Student: The target is the DNA protecting protein DprA from Pediococcus, possibly one domain of it: MDIRNFLVALKIVSRLNIKKQWEVFNENRTIKMASFKERINCCNCLTPKQKLETNNLYDQQNKFIKINKEFGGILTIVDSKFPKQLREIYCPPIVLFYRGDISILNTYLASIVGARDCSNYGKRVLLALIPQITPYLTIVSGLAKGVDCMAHEYTINNGGKTVAVIGTGLNQIYPKSNSKLQDIIAQKHLLITEYPLYAKPLRHHFVERNRIIAGISASTTVVEARKQSGSLITANFALSENRNVLAVPGEIFSETSQGTNDLIQAGARPLISLEDILEESII

The starting design is an 88-residue minibinder: DRDEREDERDEFKKDRQIYQMFLLLYHIFDRQRDRHGHHGSRRFNRLLRELERALMNGEDFRELMFDFLFEFYGDNSDYYDEYDDEDD

A model of the two together, with the target as the first chain:
């Protein structure tokens, strides 16, 4: 099997973490044709137990591989269409499963994230900002409650394009309140995931997912965040990949502005006007 | 001249990135100290010191940052308010 088909099978069946999968890919980059077992068994990064388990999973899951290949689109790191910015991050995804219009990735991408318990101030910021940027920017977010959800909805309602990056399989709904929104994005926009069908919304999936939100875009804007908000994880991935980070300033005593004000003190660009996000996102 | 200006902008972005990483590490460490107790605190302190050293020396810290974030959020990191609802 060629490298592309190997990566797809590996991603669907293996229990290896994403760092190990990246190492397996690197050990196989120059191997033009080999069986799945030959490709696994040649890896110095894997223990004998890991090799045996991975090969057994492959032998047992031929039907599951087929179902995943037939359900939606597949983009791999060896495809010329794979986003260049995402390929260059530390531990990039080797395989992405998607539904919708993959050509949306060929636009200027800007990520918008923030609090799940967004305040009326955060809502007002999004209502003012989104209509002005949708003519120029595709909005990337994670389909979480609050800021993520409103960023997607307001983009769609204003005729823009949006990408949702999720931590589950394409056929899973999480959170349940976003069922309709997720379906609209899958049909008319772009829904992407690193996880095969039926993958559950596990906590470590959301950390992994946040690196993709940060890595696929030129900029990440945090609208509201508490001091230890999960949206700060996305901002940290963006910073580690030398991407632009913006934050909406807020009142010094507001708990939902503590994280964003901390980012500004650390050098994030304050989002005060439309030009701030456009300048950092159209590079 | 052009290359010199690009080098200065790259250094400014790196210094800003280093400072932002210190700020994030401080927030993460403060929360983890409250949640994990003495044994977990030693492990967090070691990772934090290694990440701080790499940042101060201009080394590639992406692997350390990746490991740090996944260690604290990959298995049982549910202490940010924004992720608690996703666990329901």
């Amino acid at each position: 099997m060629d490298i592309r088909n190997f990566l797809v099978a590996l991603k669907i069946v293996s229990r290896l973490n994403i760092k190990k999968q990246w190492e397996v890919f690197n050990e196989n980059r120059t191997i033009k044709m080999a069986s799945f077992k030959e490709r696994i068994n040649c890896c110095n990064c894997l223990t004998p137990k890991q090799k045996l388990e991975t090969n057994n999973l492959y032998d047992q899951q031929n039907k599951f591989i087929k179902i995943n290949k037939e359900f939606g689109g597949i983009l791999t790191i060896v495809d010329s269409k794979f986003p260049k910015q995402l390929r260059e991050i530390y531990c990039p995804p080797i395989v992405l499963f998607y539904r919708g219009d993959i050509s949306i990735l060929n636009t200027y991408l800007a990520s918008i994230v923030g609090a799940r318990d967004c305040s009326n101030y955060g809502k007002r910021v999004l209502l003012a900002l989104i209509p002005q940027i949708t003519p120029y920017l595709t909005i990337v977010s994670g389909l979480a409650k609050g800021v993520d959800c409103m960023a997607h909805e307001y983009t769609i309602n204003n005729g823009g394009k949006t990408v949702a990056v999720i931590g589950t399989g394409l056929n899973q709904i999480y959170p349940k309140s976003n069922s309709k929104l997720q379906d609209i994005i899958a049909q008319k926009h772009l829904l992407i995931t690193e996880y095969p069908l039926y993958a559950k919304p596990l906590r470590h999936h959301f950390v992994e997912r946040n690196r993709i939100i940060a890595g696929i875009s030129a900029s990440t804007t945090v609208v509201e965040a508490r001091k230890q908000s999960g949206s700060l994880i996305t901002a940290n991935f963006a910073l580690s990949e030398n991407r632009n980070v913006l934050a909406v300033p807020g009142e010094i005593f507001s708990e939902t502005s503590q994280g964003t004000n901390d980012l500004i003190q650390a050098g994030a660009r304050p989002l005060i006007s439309l030009e701030d996000i456009l300048e950092e996102s159209i590079i | 001249d052009r290359d010199e200006r690009e080098d200065e902008r790259d250094e400014f972005k790196k210094d800003r990135q280093i400072y932002q990483m210190f700020l994030l590490l401080y927030h993460i460490f403060d929360r983890q100290r409250d949640r994990h107790g003495h044994h977990g605190s030693r492990r967090f302190n070691r990772l934090l010191r290694e990440l701080e050293r790499a940042l101060m020396n201009g080394e590639d810290f992406r692997e350390l940052m990746f490991d740090f974030l996944f260690e604290f959020y990959g298995d049982n990191s549910d202490y940010y308010d924004e992720y608690d609802d996703e666990d329901d």

How does it sit?

Tutor: Binder helix 1 lies along target Leu239, Ser240 and Ala266. On helix 3, Phe66 meets target Ile18 and Tyr90, while Glu63 and Asp67 pair with target Lys19. All structures and binding effects here are predictions, not experimental findings. Residues are the binder's unless marked as the target's.

Student: What does Q17N/Y79L do?

Tutor: This variant is predicted to bind better and becomes the reference, the design that further edits build on. The shorter Asn17 trades hydrogen bonds to the target backbone for one to target Asn242, and Leu79 finds target Gln228. The pose also shifts, so the credit cannot be divided.

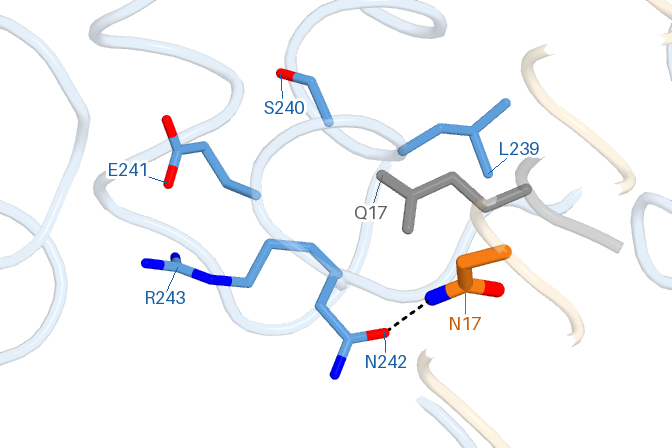
Q17N near target Leu239 and Asn242, with the old side chain gray, the new orange and target residues blue. The close-ups each come from a single predicted structure, whose polar contacts are dashed; the text follows the consensus of the predictions, so the two can differ.

Student: And Q20I/F70Y?

Tutor: Predicted binding is better, and both edits stay. Ile20 gives up a backbone hydrogen bond but offers a nonpolar surface to target Leu239, Ala266 and Ala268. Tyr70, with its added hydroxyl, hydrogen-bonds to target Glu208. Either could help.

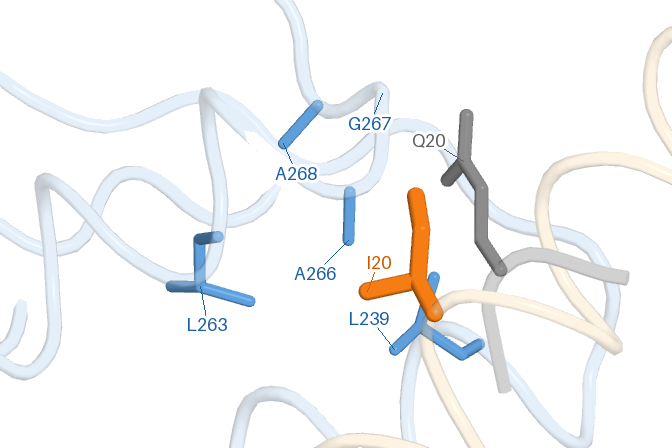
Q20I beside target Leu239, Ala266 and Ala268.

Student: What about L24M/I28M/Y83W?

Tutor: It is predicted to bind better, making it the reference. Flexible Met24 leaves target Asn236 and reaches target Leu232, Asp262 and Ala266, keeping target Leu263. Met28 only grazes the target and loop residue Trp83 has no lasting contact, so Met24 is the likeliest contributor, though not isolated.

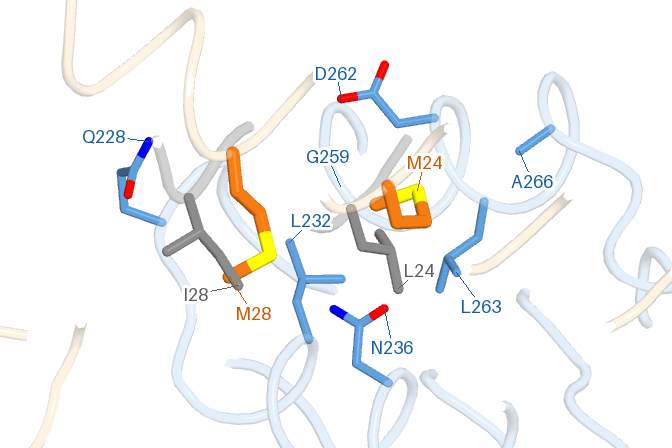
L24M/I28M with target Leu232, Asn236 and Leu263.

Student: How does N17D/D84E fare?

Tutor: Far worse in predicted binding, so the reference stands. Asn17 hydrogen-bonds to target Asn242 and the backbone of target Arg243; aspartate, lacking the amide donor, loses both. That may outweigh Glu84's new salt bridge to target Arg203.

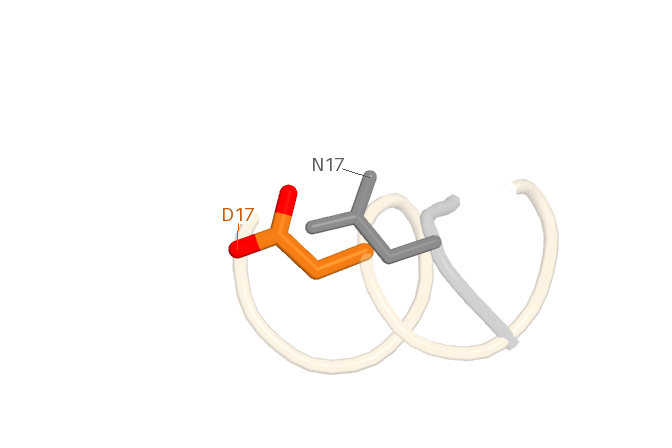
N17D, with the old binder laid onto the new pose and no target residue close enough to draw.

Student: What comes of H27K/G74R?

Tutor: The pair is predicted to bind better and is carried forward. Lys27, more reliably positive than histidine, turns a simple contact with target Asp262 into a salt bridge, and Arg31 forms one there too. Arg74 finds no steady partner, suggesting the gain lies with helix 1.

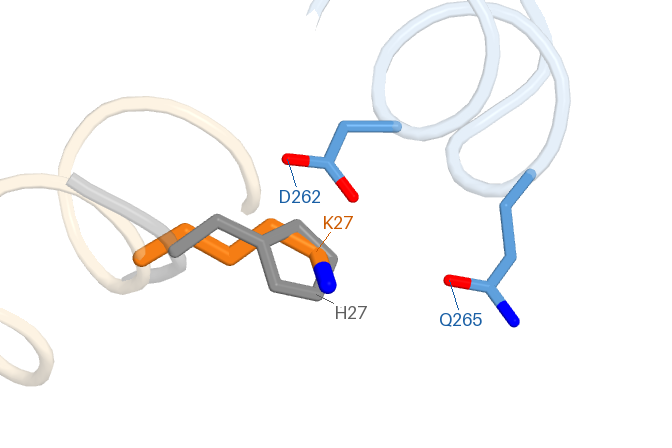
H27K beside target Asp262 and Gln265.

Student: And R16L/N17E/W83F?

Tutor: It is predicted to bind far worse and is dropped. The edits replace Asn17's amide, the peripheral Arg16, and Trp83, which by now touches target Phe206. The variant cannot be placed reliably on the target, so no new contacts explain the result.

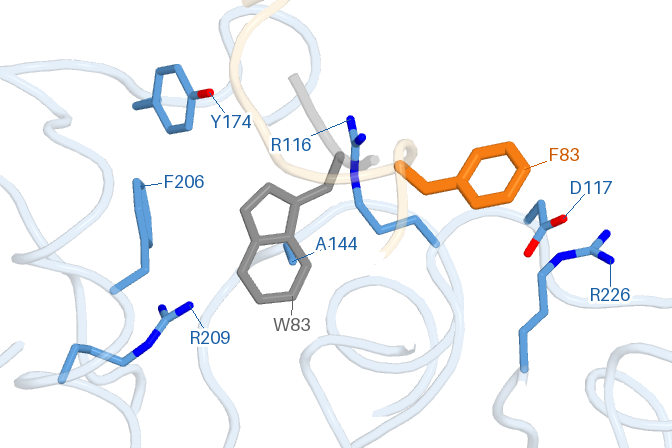
W83F with target Arg116 and Phe206.

Student: What happens with M24W/F66V?

Tutor: Predicted binding is much worse. Bulky Trp24 loses target Asp262, Leu263 and Ala266. Where Phe66 spans target Ile18, Lys19, Tyr90, Arg211 and Phe237, valine reaches only the tyrosine. One side chain may be too large and the other too small.

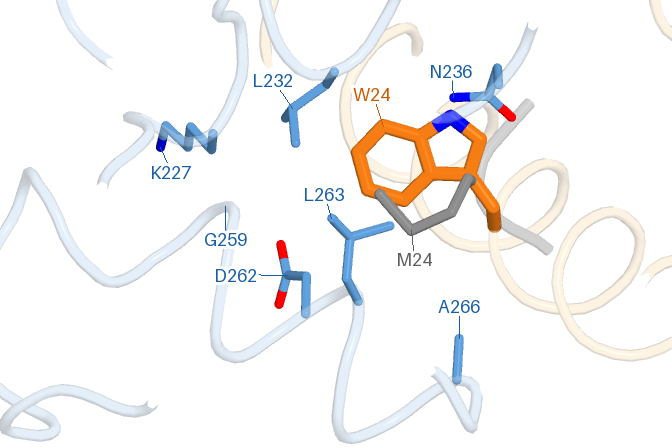
M24W among target Leu232, Asn236 and Leu263.

Student: How about K14N/N17D?

Tutor: This is also predicted to bind far worse. Asn14 only brushes target Asn242, where Lys14 rests in the reference. Asp17 still touches target Leu239 but loses the hydrogen bonds, again pointing to the amide.

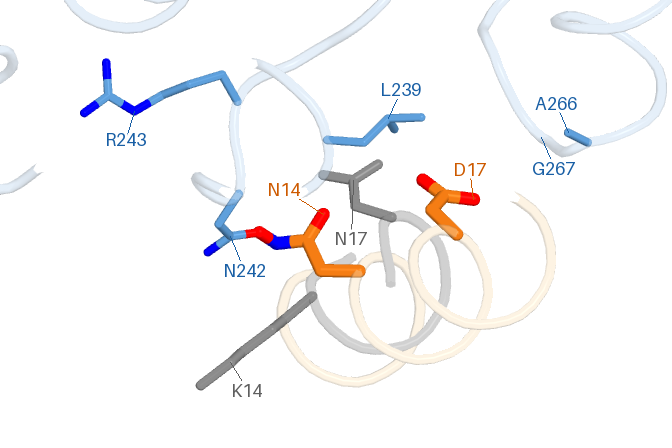
K14N/N17D near target Leu239, Asn242 and Arg243.

Student: And I20F/M28D?

Tutor: The prediction is worse binding. Phe20 meets the same target residues as isoleucine, and position 28 stays marginal, but Asn17 loses its bond to the target backbone. The larger ring may nudge helix 1, or the new charge may be unwelcome.

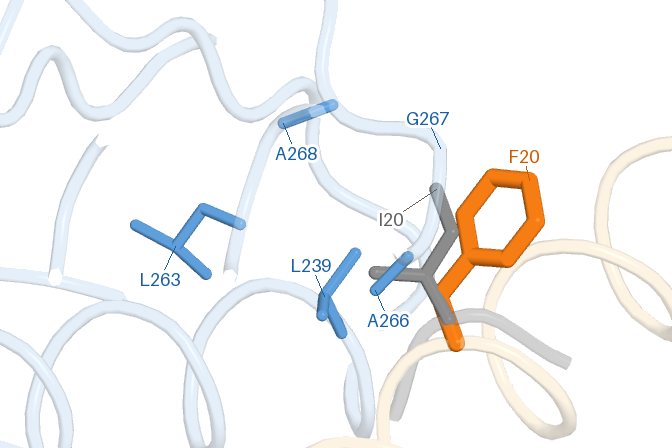
I20F beside target Leu239, Ala266 and Gly267.

Student: What does N17W/Y19V/Y80L give?

Tutor: Far worse predicted binding. Trp17 preserves the hydrogen bonds, so their loss cannot be the reason here. Val19 gives up a faint contact, Leu80 loses the tyrosine's hold on target Gln228, Ser229 and Ile233, and Arg31's salt bridge disappears. Bulk at 17 or the missing ring at 80 could be responsible.

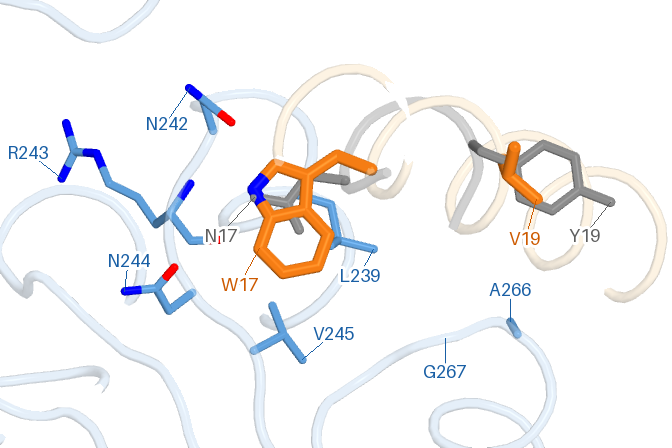
N17W/Y19V with target Asn242, Arg243 and Ala266.

Student: What about M21Q/D84E?

Tutor: It is predicted to bind worse, despite added polar contacts. Gln21 hydrogen-bonds to target Ser240 and the backbone of target Asn236, while Glu84 pairs with target Arg203. Perhaps these do not repay stripping water from an amide placed against target Leu239, where methionine sits comfortably.

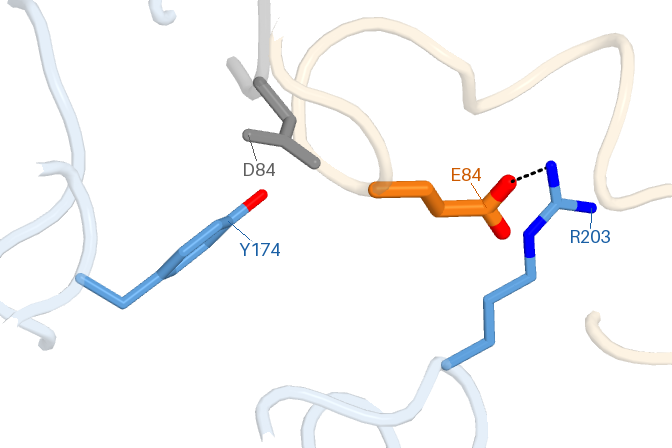
D84E near target Tyr174 and Arg203, with the old binder laid onto the new pose.

Student: And K14Q/N17M/F66G?

Tutor: Binding is expected to be far worse. Gln14 still touches target Asn242, but Met17 makes none of asparagine's hydrogen bonds. Gly66 abandons nearly all of the ring's contacts and may also loosen helix 3.

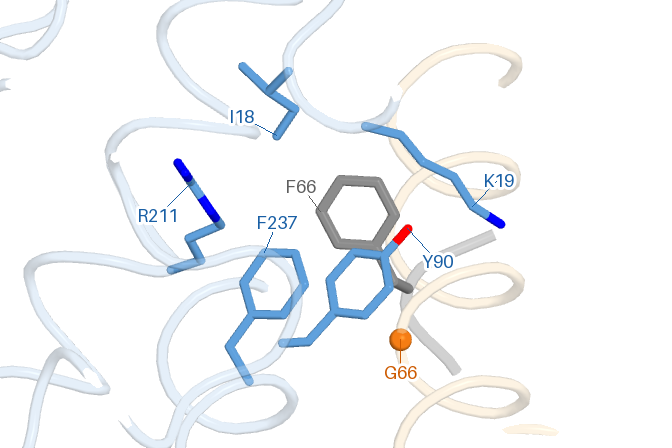
F66G with target Ile18, Tyr90 and Phe237.

Student: How does M24T/E82M compare?

Tutor: It is predicted to bind worse than the reference. Short, polar Thr24 retains only target Leu263, probably underfilling methionine's site. In the loop, Met82 exchanges target Arg116, including a backbone hydrogen bond, for target Gly230, which may also cost something.

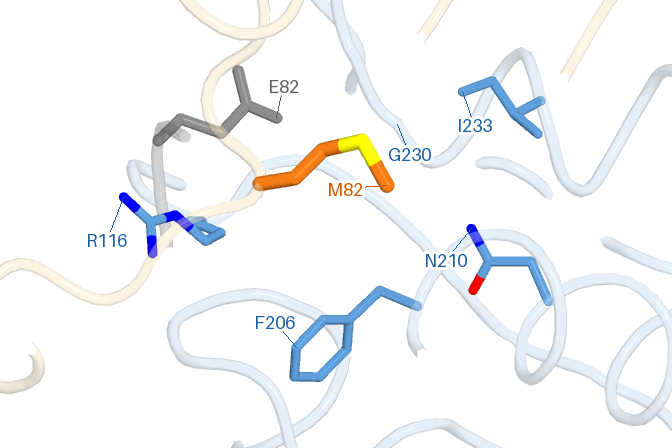
E82M near target Arg116 and Gly230, with the old binder laid onto the new pose.

Student: What does M65V do alone?

Tutor: It is predicted to bind better and becomes the reference. Val65, on helix 3, keeps target Ser240 but loses target Phe237, while Leu25 gains target Asn236. The smaller side chain may let its neighbours settle, though the contacts do not fully explain the gain.

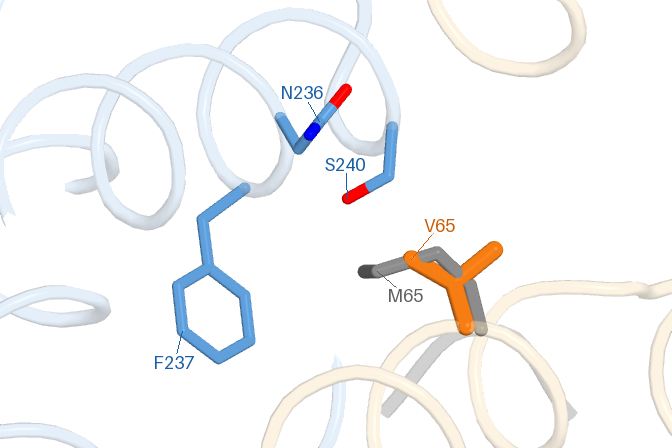
M65V beside target Asn236, Phe237 and Ser240.

Student: And K27R/Y73W?

Tutor: Predicted binding is about the same, so neither edit is kept. Arg27 replaces the salt bridge to target Asp262 with a hydrogen bond to its backbone. Trp73 keeps target Val207, loses target Ile233 and bonds to the backbone of target Arg203. These look like even trades.

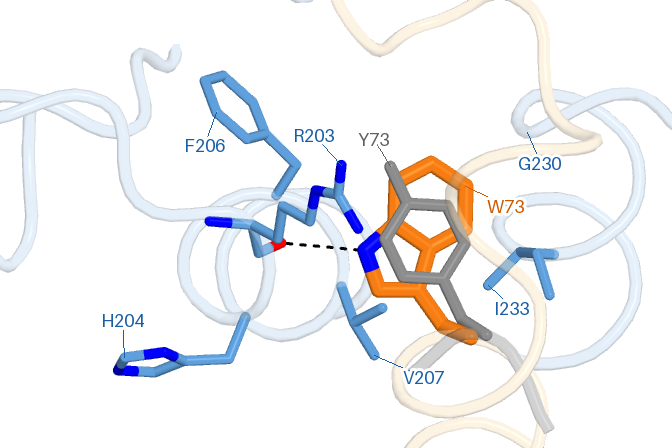
Y73W with target Arg203, Val207 and Ile233.

Student: What about K27Y?

Tutor: Predicted binding hardly changes, and Lys27 stays. Tyrosine lies against target Asp262 without the salt bridge or the hydrogen bond to target Gln265. A positive charge at 27 therefore seems dispensable.

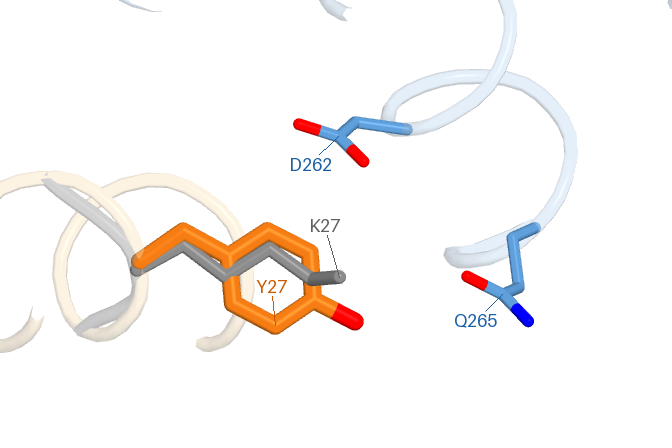
K27Y beside target Asp262 and Gln265.

Student: And K14N/Y80F?

Tutor: It is predicted to bind about as well, leaving the reference in place. Phe80 retains target Gln228, Ser229 and Ile233, so the hydroxyl appears unnecessary. Asn14 stays against target Asn242, adding a backbone hydrogen bond. Its tolerance here suggests that N17D drives the loss in K14N/N17D.

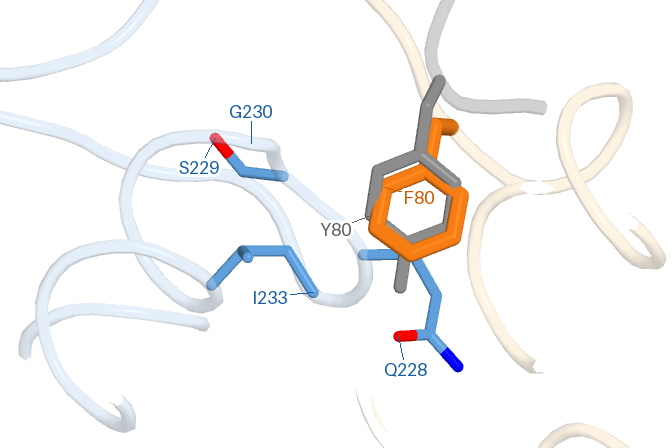
Y80F with target Gln228, Ser229 and Ile233.

Student: Which design comes out best overall?

Tutor: The one carrying Q17N/Q20I/L24M/H27K/I28M/M65V/F70Y/G74R/Y79L/Y83W. It is predicted to bind far better than the start, with a confidently modelled interface.

Its sequence is: DRDEREDERDEFKKDRNIYIMFLMLYKMFDRQRDRHGHHGSRRFNRLLRELERALMNGEDFRELVFDFLYEFYRDNSDLYDEWDDEDD

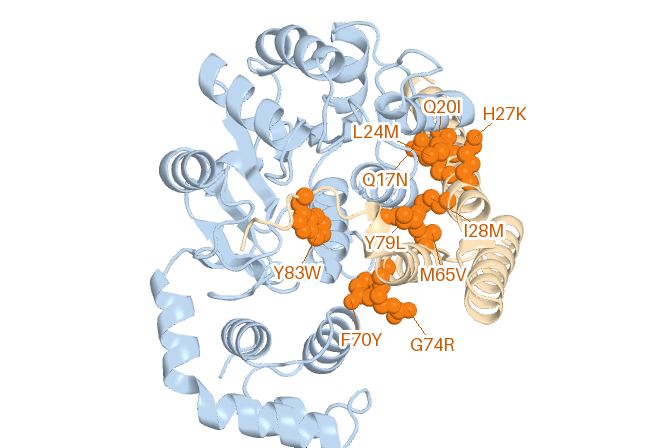
The final complex, with the target pale blue, the binder pale orange and side chains that differ from the start as orange spheres.

Student: So what does this target want from a binder?

Tutor: On helix 1, the predictions favor a small neutral amide at 17 for target Asn242, then nonpolar Ile20, Met21 and Met24 across target Leu232, Leu239, Leu263 and Ala266. Position 27 accepts lysine, arginine or tyrosine.

On helix 3, they favor compact Val65, Phe66 between target Tyr90 and Phe237, Tyr70 by target Glu208, and aromatic rings at 73 and 80. Salt bridges persist from Arg62 to target Glu241, and from Glu63 and Asp67 to target Lys19.

They disfavor acids at 17, tryptophan or threonine at 24, a polar residue at 21, and small side chains at 66, although each warning comes from edits made in combination.